Student: The target is the bacterial Holliday junction branch migration protein RuvA: MDMIAFLRGTVAESYPQRLILDVHGVGYEVIVPLSTFDRLNPLPGRELTLKTYLHVRENMQVLYGFATDAERDIFLLLIDRVSGIGPATAIAILGSLSVEQFKQAVVSGDVSGIARAKGVGKKTAERIVLELKDKVGLAPTREAQAQGSTSQAAGDAELA

The starting minibinder is: SAAEEERREEQRLTMAYIAGRKAALRIVEEELSKEGDPELLEAAKDLVEEIFERIFYEALEEIKARYRQ

The predicted pose of the binder on its target:
């Protein structure tokens, strides 16, 4: 469980890939994927809610923000499961690929597609595919597996 | 008021950044994907992003300087 799970407030300042969100008089600096920044359209004065992850370093704390739980989940999978991927690289991946595009690239083994993200080489993209294929949208939860005894198409629909 | 006008200029800048950058990337994708050179395509996209970020910060500083005085 994160100390700061979401923030709801008014955009005080907006910069490429980061913004300062005014939450009842407290300004939080939040770094977001570039594609998320574009979709949020965080004009100064606009109200929004971000799903967040607080990354703690020895001398610094950084908030990362996302439009949806799905974006944050992919971010966490990348930094937790793939060796050599930190927050900056995970933000770059989500800035280059939507959640759906990323899941499709991992499932189909599209190493080239993933490697287009800044800071991601072929070797790292291969590791992403290997480590995350079972985690990003293949076989559904236990409930969906019970359903699978009656329908094989249900598993494929999760990817679309 | 001056504060309201500065906010509107910053809103316009943010809007222009988002729209302009997306349009430039779309054009680069359309034109260079025909060439079959993925390294060139990615380099061009990186350049677009760098140009727009630089222009954003330059324009933002001009706005802030105007309202600081």
């Amino acid at each position: 469980m994160d100390m700061i799970a979401f923030l709801r407030g008014t955009v005080a300042e907006s910069y490429p890939q980061r913004l300062i969100l005014d939450v009842h008089g407290v300004g939080y600096e939040v770094i977001v994927p570039l594609s998320t920044f574009d979709r949020l359209n965080p004009l100064p004065g606009r109200e929004l809610t971000l799903k967040t992850y607080l990354h703690v370093r020895e001398n610094m704390q950084v908030l990362y923000g996302f439009a949806t739980d799905a974006e944050r989940d992919i971010f966490l999978l990348l930094i937790d499961r793939v060796s050599g991927i930190g927050p900056a690289t995970a933000i770059a991946i989500l800035g280059s690929l939507s959640v759906e595009q990323f899941k499709q690239a991992v499932v189909s083994g599209d190493v080239s597609g993933i490697a287009r993200a800044k800071g991601v080489g072929k070797k790292t993209a291969e590791r992403i595919v290997l480590e995350l294929k079972d985690k990003v949208g293949l076989a559904p939860t236990r409930e969906a597996q019970a359903q699978g005894s009656t329908s094989q198409a249900a598993g494929d629909a999760e990817l679309a | 008021s001056a504060a309201e006008e500065e906010r509107r200029e910053e809103q316009r800048l943010t809007m222009a950044y988002i729209a302009g950058r997306k349009a430039a990337l779309r054009i680069v994708e359309e034109e260079l994907s025909k060439e079959g050179d993925p390294e060139l395509l990615e380099a061009a996209k990186d350049l677009v992003e760098e140009i727009f970020e630089r222009i954003f910060y330059e324009a933002l500083e001009e706005i802030k300087a105007r309202y600081r005085q």

All the structures and effects discussed here are computational predictions, judged at the interface rather than measured.

What happens if binder Tyr17 goes to Arg and Arg21 to Gly, both in the first helix?

Tutor: Computed binding drops sharply, and the binder no longer has a reliable predicted placement. In the starting design, Tyr17 rests against target Pro16 and Phe37, while Arg21 lies along target Leu34 and forms a salt bridge with target Asp38. The variant gives up an aromatic ring on a nonpolar patch as well as a charge pair, and glycine also tends to weaken helices. Any of these could matter. The starting design remains the parent sequence, the one we build on and compare against.

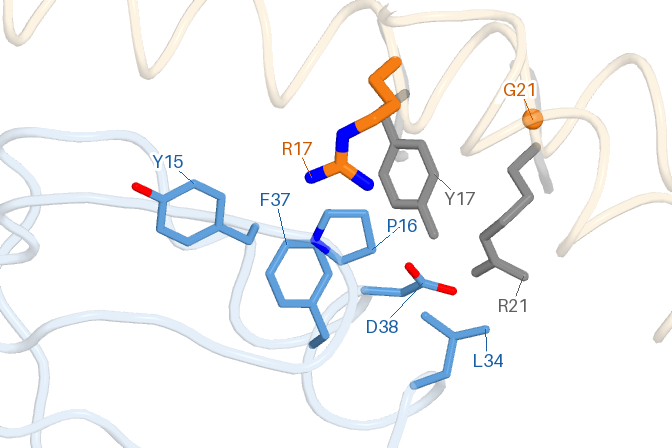
Tyr17 to Arg and Arg21 to Gly, laid onto the parent's pose near target Pro16, Leu34, Phe37 and Asp38, with old side chains gray, new ones orange and target residues blue. Throughout, dashed lines are the polar contacts of just the one model drawn; some don't hold up in repeat predictions, and the text doesn't count them.

Student: What about Ala44 to Gly, in the binder's second helix?

Tutor: Computed binding goes down. Neither residue keeps steady contact with the target, so the contacts don't explain it. Alanine favors a helix and glycine allows more backbone freedom, so the change may loosen the structure that holds other side chains in position.

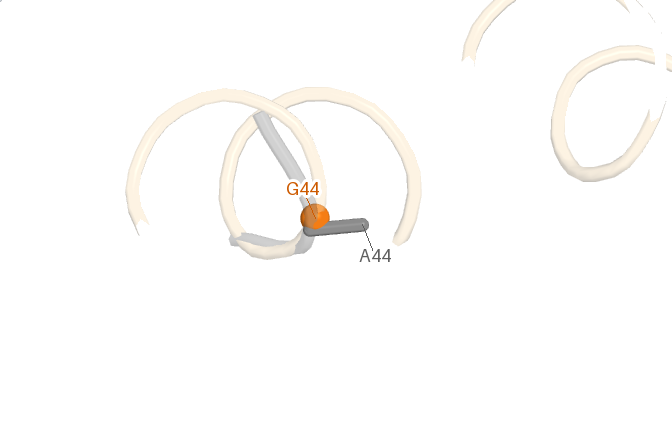
Ala44 to Gly, with the old binder laid onto the new pose and no target residue near enough to draw.

Student: And Gln11 to Arg, in the first helix?

Tutor: That lowers computed binding. Gln11 sits against target Pro44 and makes a hydrogen bond to its backbone. Arginine still touches the proline but loses that bond, and binder Ile18 loses its contact with target Asp38. Glutamine's shorter, neutral side chain seems better placed to reach the backbone of this loop.

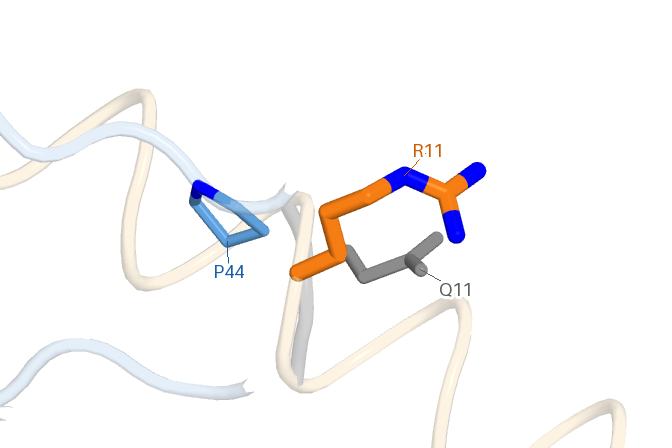
Gln11 to Arg beside target Pro44, with the old binder laid onto the new pose.

Student: How does Tyr57 to Gln fare, in the second helix?

Tutor: Computed binding falls a long way, and the binder's position becomes uncertain. Tyr57 lies against target Tyr15 and Pro16. Aromatic rings offer broad faces that fit well against proline and other rings, and a flexible, polar glutamine probably cannot cover the same surface.

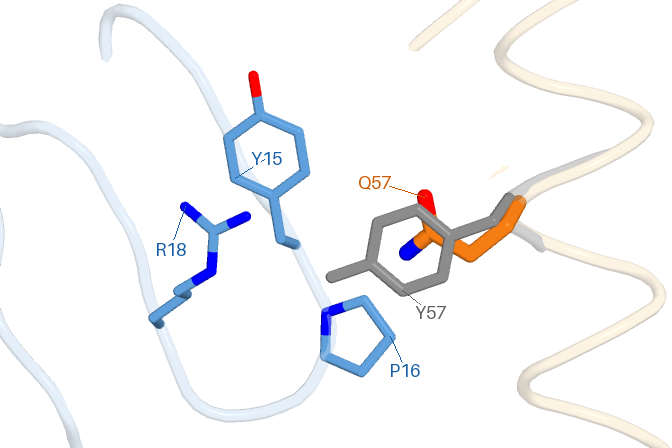
Tyr57 to Gln, laid onto the parent's pose near target Tyr15, Pro16 and Arg18.

Student: Suppose binder Arg21 goes to Leu.

Tutor: There is a large fall in computed binding, with no dependable model of the complex. Arginine does two jobs here: its carbon chain meets target Leu34, and its charged tip pairs with target Asp38. Leucine could in principle do the first but not the second, which suggests that the charge and reach matter.

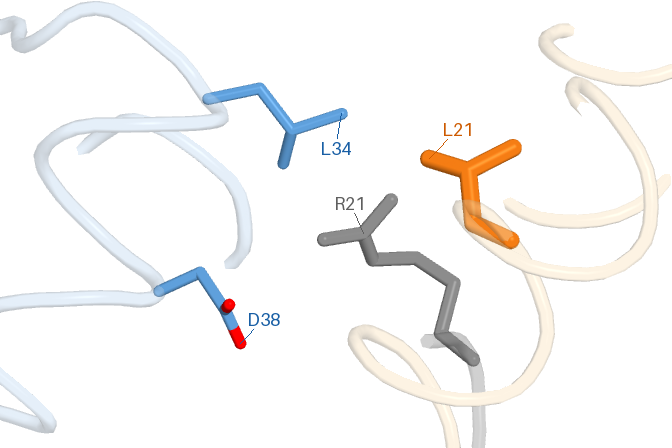
Arg21 to Leu, with target Leu34 and Asp38.

Student: What does Glu49 to Ile do, in the binder's second helix?

Tutor: Computed binding goes up. Glu49 only grazes target Leu34, whereas isoleucine settles against it. A nonpolar side chain is a more natural neighbor for leucine than a carboxylate, which prefers to stay in water, and that probably accounts for the gain. This variant becomes the parent sequence.

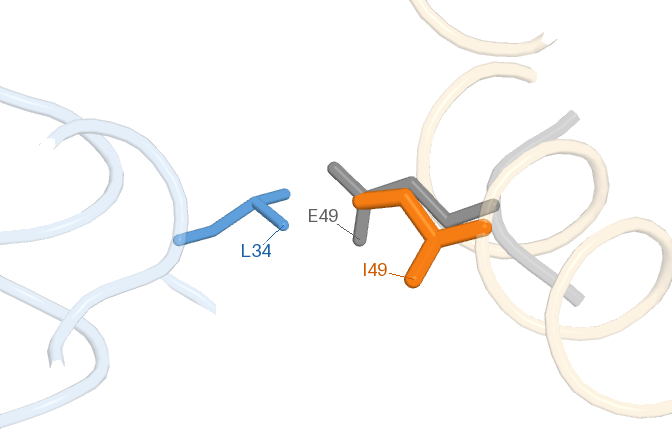
Glu49 to Ile, with target Leu34.

Student: And next door in the binder, Glu50 to Asp?

Tutor: Computed binding goes down steeply. Both glutamate and aspartate form a salt bridge with target Lys118, so the contacts offer no clear reason. Aspartate is one carbon shorter and less comfortable in a helix, but whether either matters here is unknown. The parent sequence keeps Glu50.

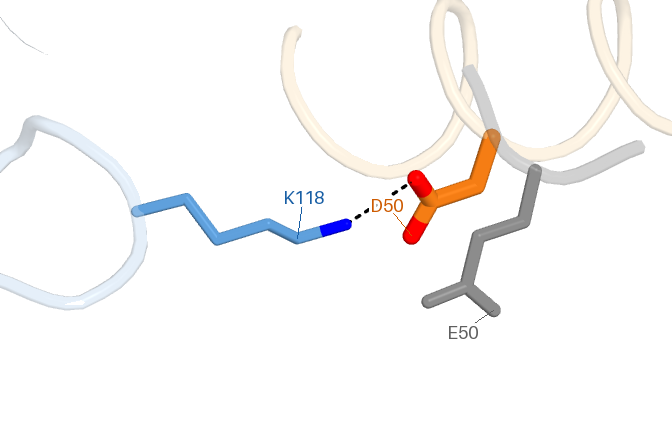
Glu50 to Asp, with target Lys118.

Student: What comes of Phe56 to Ser, further along that helix?

Tutor: A large drop in computed binding, and the prediction can no longer place the binder with confidence. Phe56 joins binder Tyr57 in covering target Tyr15 and Pro16. Serine is small and polar, so it would likely leave much of that surface bare.

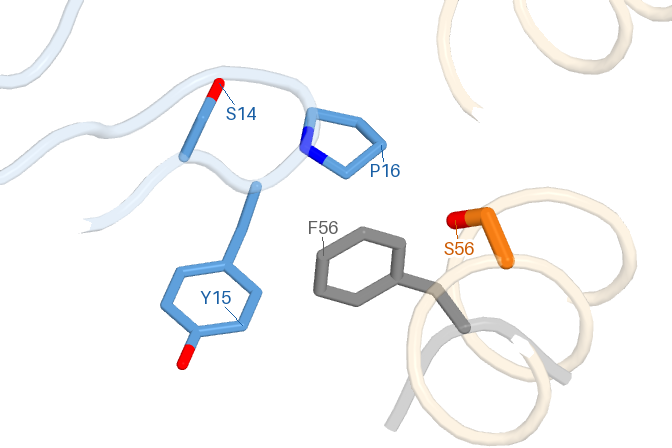
Phe56 to Ser, with target Ser14, Tyr15 and Pro16.

Student: How about Glu42 to Asn, also in the second helix?

Tutor: Computed binding rises greatly. Both residues lie against target Arg116, so the size of the gain is not evident from the contacts. Glu42 forms a salt bridge with that arginine in the starting design, but in the model of the current parent sequence it simply rests against it. A shorter, neutral amide may fit there more easily. Asn42 joins Ile49 in the parent sequence.

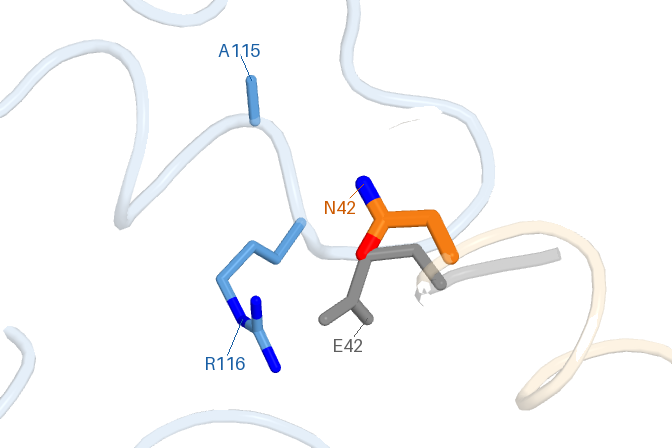
Glu42 to Asn, with target Ala115 and Arg116.

Student: What if that Asn42 then goes to Trp?

Tutor: Computed binding goes far down. The contact with target Arg116 disappears, and tryptophan finds no lasting partner in its place. Its rings can stack with arginine in other settings, but here they may be too bulky to do so. Asn42 stays.

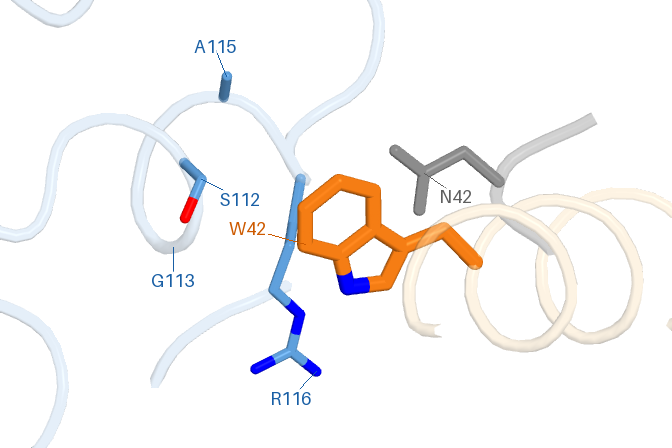
Asn42 to Trp, with target Ser112, Gly113, Ala115 and Arg116.

Student: And Lys64 to Arg, near the binder's C-terminus?

Tutor: Computed binding is essentially unchanged. Lys64 has no consistent contact with the target. Arginine forms a salt bridge with target Glu13, and both touches and hydrogen-bonds to target Tyr15. Those additions may be offset by the cost of fixing a flexible side chain and displacing water. The parent sequence keeps its lysine.

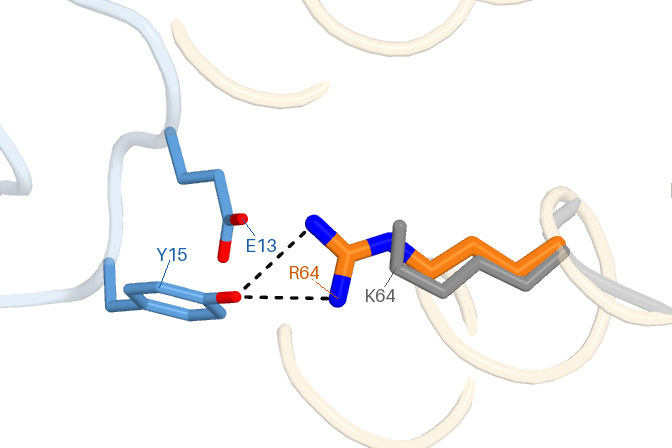
Lys64 to Arg, with target Glu13 and Tyr15.

Student: What happens with binder Phe56 to Tyr?

Tutor: Computed binding plunges, and no trustworthy arrangement of the complex emerges. Tyrosine retains the ring that phenylalanine lays against target Tyr15 and Pro16, adding only a hydroxyl. That group may lack room or a hydrogen-bond partner. Taken with the serine result, this suggests a site that needs a sizable, wholly nonpolar side chain.

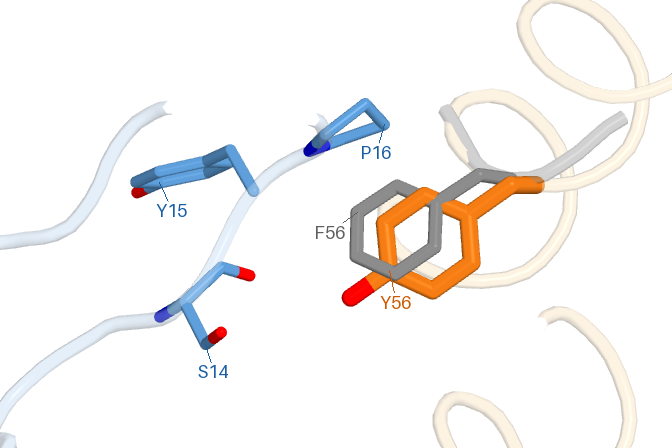
Phe56 to Tyr, laid onto the parent's pose near target Ser14, Tyr15 and Pro16.

Student: And Arg7 to Phe, early in the first helix?

Tutor: It sends computed binding sharply down. Arg7 touches target Pro44, and phenylalanine touches both Pro44 and Gly45. Elsewhere, binder Asn42 gains a hydrogen bond to the backbone of target Ala115, and binder Asp46 comes against target Lys118. These contacts don't account for the loss, and they show that touching more of the target need not make a better design.

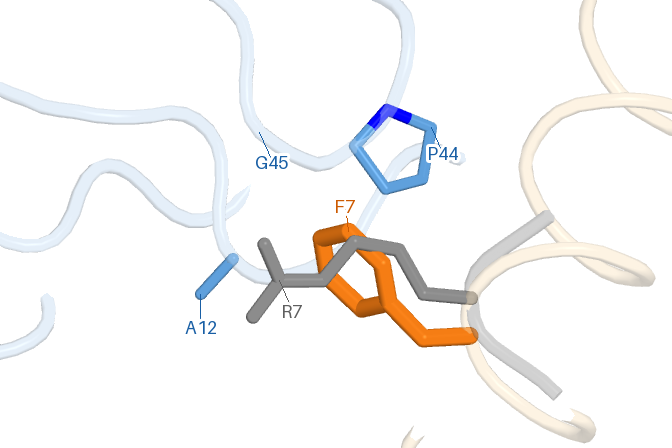
Arg7 to Phe, with target Ala12, Pro44 and Gly45.

Student: What about reversing a charge in the second helix, Lys45 to Glu?

Tutor: Computed binding stays about level. Lys45 puts a positive charge close to target Arg116, and glutamate replaces that pairing with a salt bridge. This looks favorable, but water screens exposed charges, so perhaps neither the repulsion nor the attraction counts for much. The change is not carried forward.

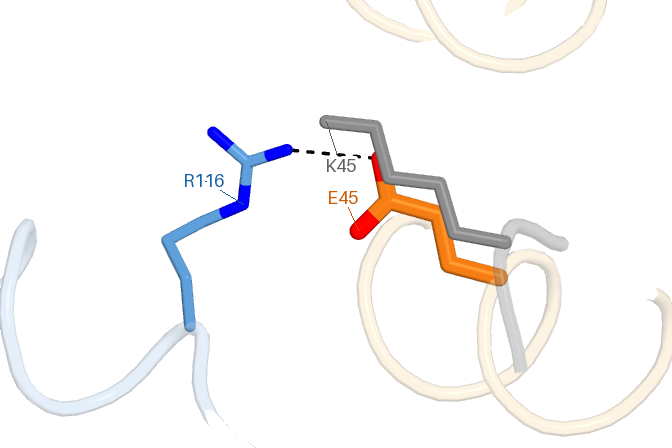
Lys45 to Glu, with target Arg116.

Student: How do binder Thr14 to Val and Glu50 to Asp do together?

Tutor: Up goes computed binding. In the first helix, Thr14 touches target Leu43, while valine reaches both Leu43 and Phe37. Valine has much the same shape, with a methyl in place of the hydroxyl, which plausibly suits these nonpolar neighbors. In the second helix, Glu50 has no stable target contact in this parent sequence, whereas Asp50 forms a salt bridge with target Lys118. Binder Asp46 also gains contact with that lysine.

Glu50 to Asp alone sharply lowers computed binding in the earlier parent sequence, which still has Glu42. Its effect may depend on the surrounding sequence, or valine may outweigh it, so neither change can be credited separately. Both enter the parent sequence.

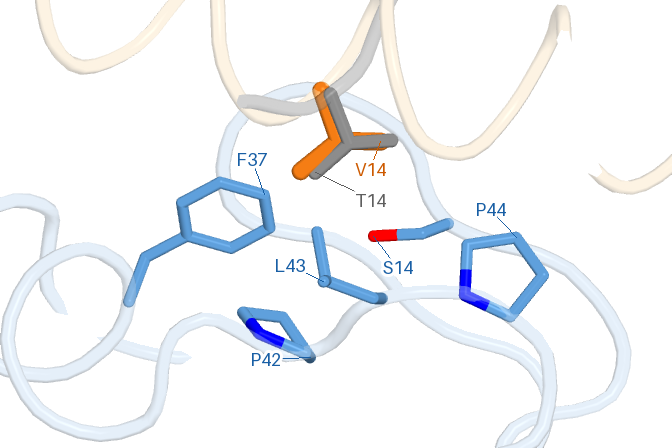
Thr14 to Val, with target Phe37, Pro42, Leu43 and Pro44.

Student: And binder Tyr17 to Lys together with Arg21 to Leu?

Tutor: Computed binding goes down heavily, leaving the binder without a convincing placement. The variant removes the ring that meets target Pro16 and Phe37, along with the arginine that meets target Leu34 and Asp38. Arg21 to Leu has a similarly large effect by itself in the starting design, so we cannot tell how much Lys17 contributes. Neither change is kept.

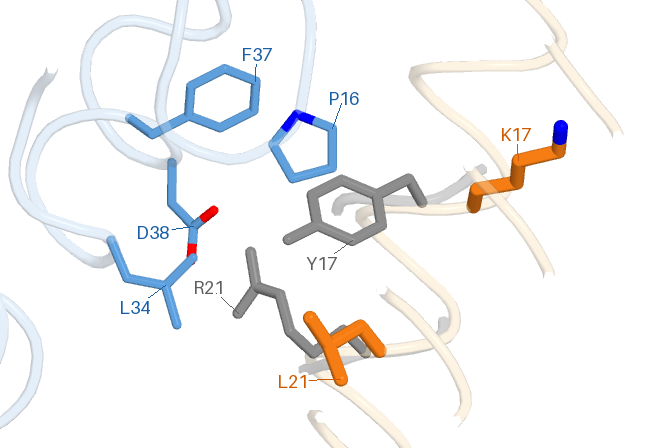
Tyr17 to Lys and Arg21 to Leu, laid onto the parent's pose near target Pro16, Leu34, Phe37 and Asp38.

Student: Which design comes out best overall?

Tutor: The one carrying Thr14 to Val, Glu42 to Asn, Glu49 to Ile and Glu50 to Asp. Its computed binding is far above that of the starting design, and its interface is predicted with confidence.

Its sequence is: SAAEEERREEQRLVMAYIAGRKAALRIVEEELSKEGDPELLNAAKDLVIDIFERIFYEALEEIKARYRQ

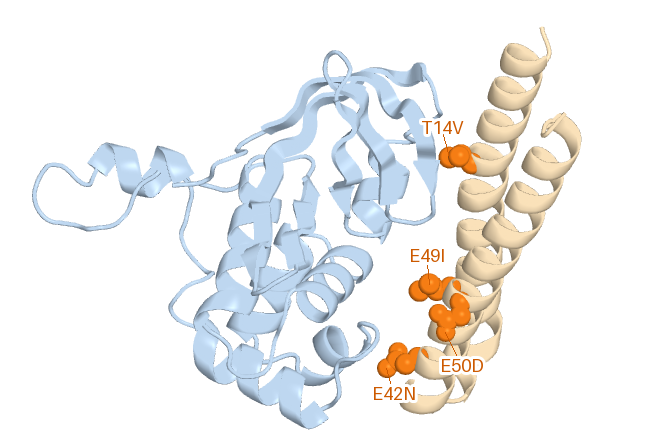
The whole final complex, with the target pale blue, the binder pale orange and the side chains that differ from the start as orange spheres.

Student: So what does this target want from a binder?

Tutor: The predictions favor covering its nonpolar patches closely. Target Tyr15 and Pro16 take rings from binder Phe56 and Tyr57, with binder Leu60 and Glu53 alongside. Target Phe37 and Leu43 are covered by binder Val14, Met15, Tyr17 and Ile18, although none of those positions is tested alone. Target Leu34 favors a nonpolar neighbor such as binder Ile49.

The favored polar residues are specific: binder Arg21 paired with target Asp38, Gln11 bonded to the backbone of target Pro44, Arg7 beside that proline, and a compact, neutral Asn42 against target Arg116. Binder Asp50 pairs with target Lys118, but is supported only in combination with Val14 and Asn42.

The predictions argue against replacing Arg21, putting serine or even tyrosine at binder position 56, or giving up the ring at 57. They also disfavor bulky aromatics at binder positions 7 and 42 and glycine within the helices. Extra salt bridges from binder positions 45 and 64 bring no clear gain in computed binding.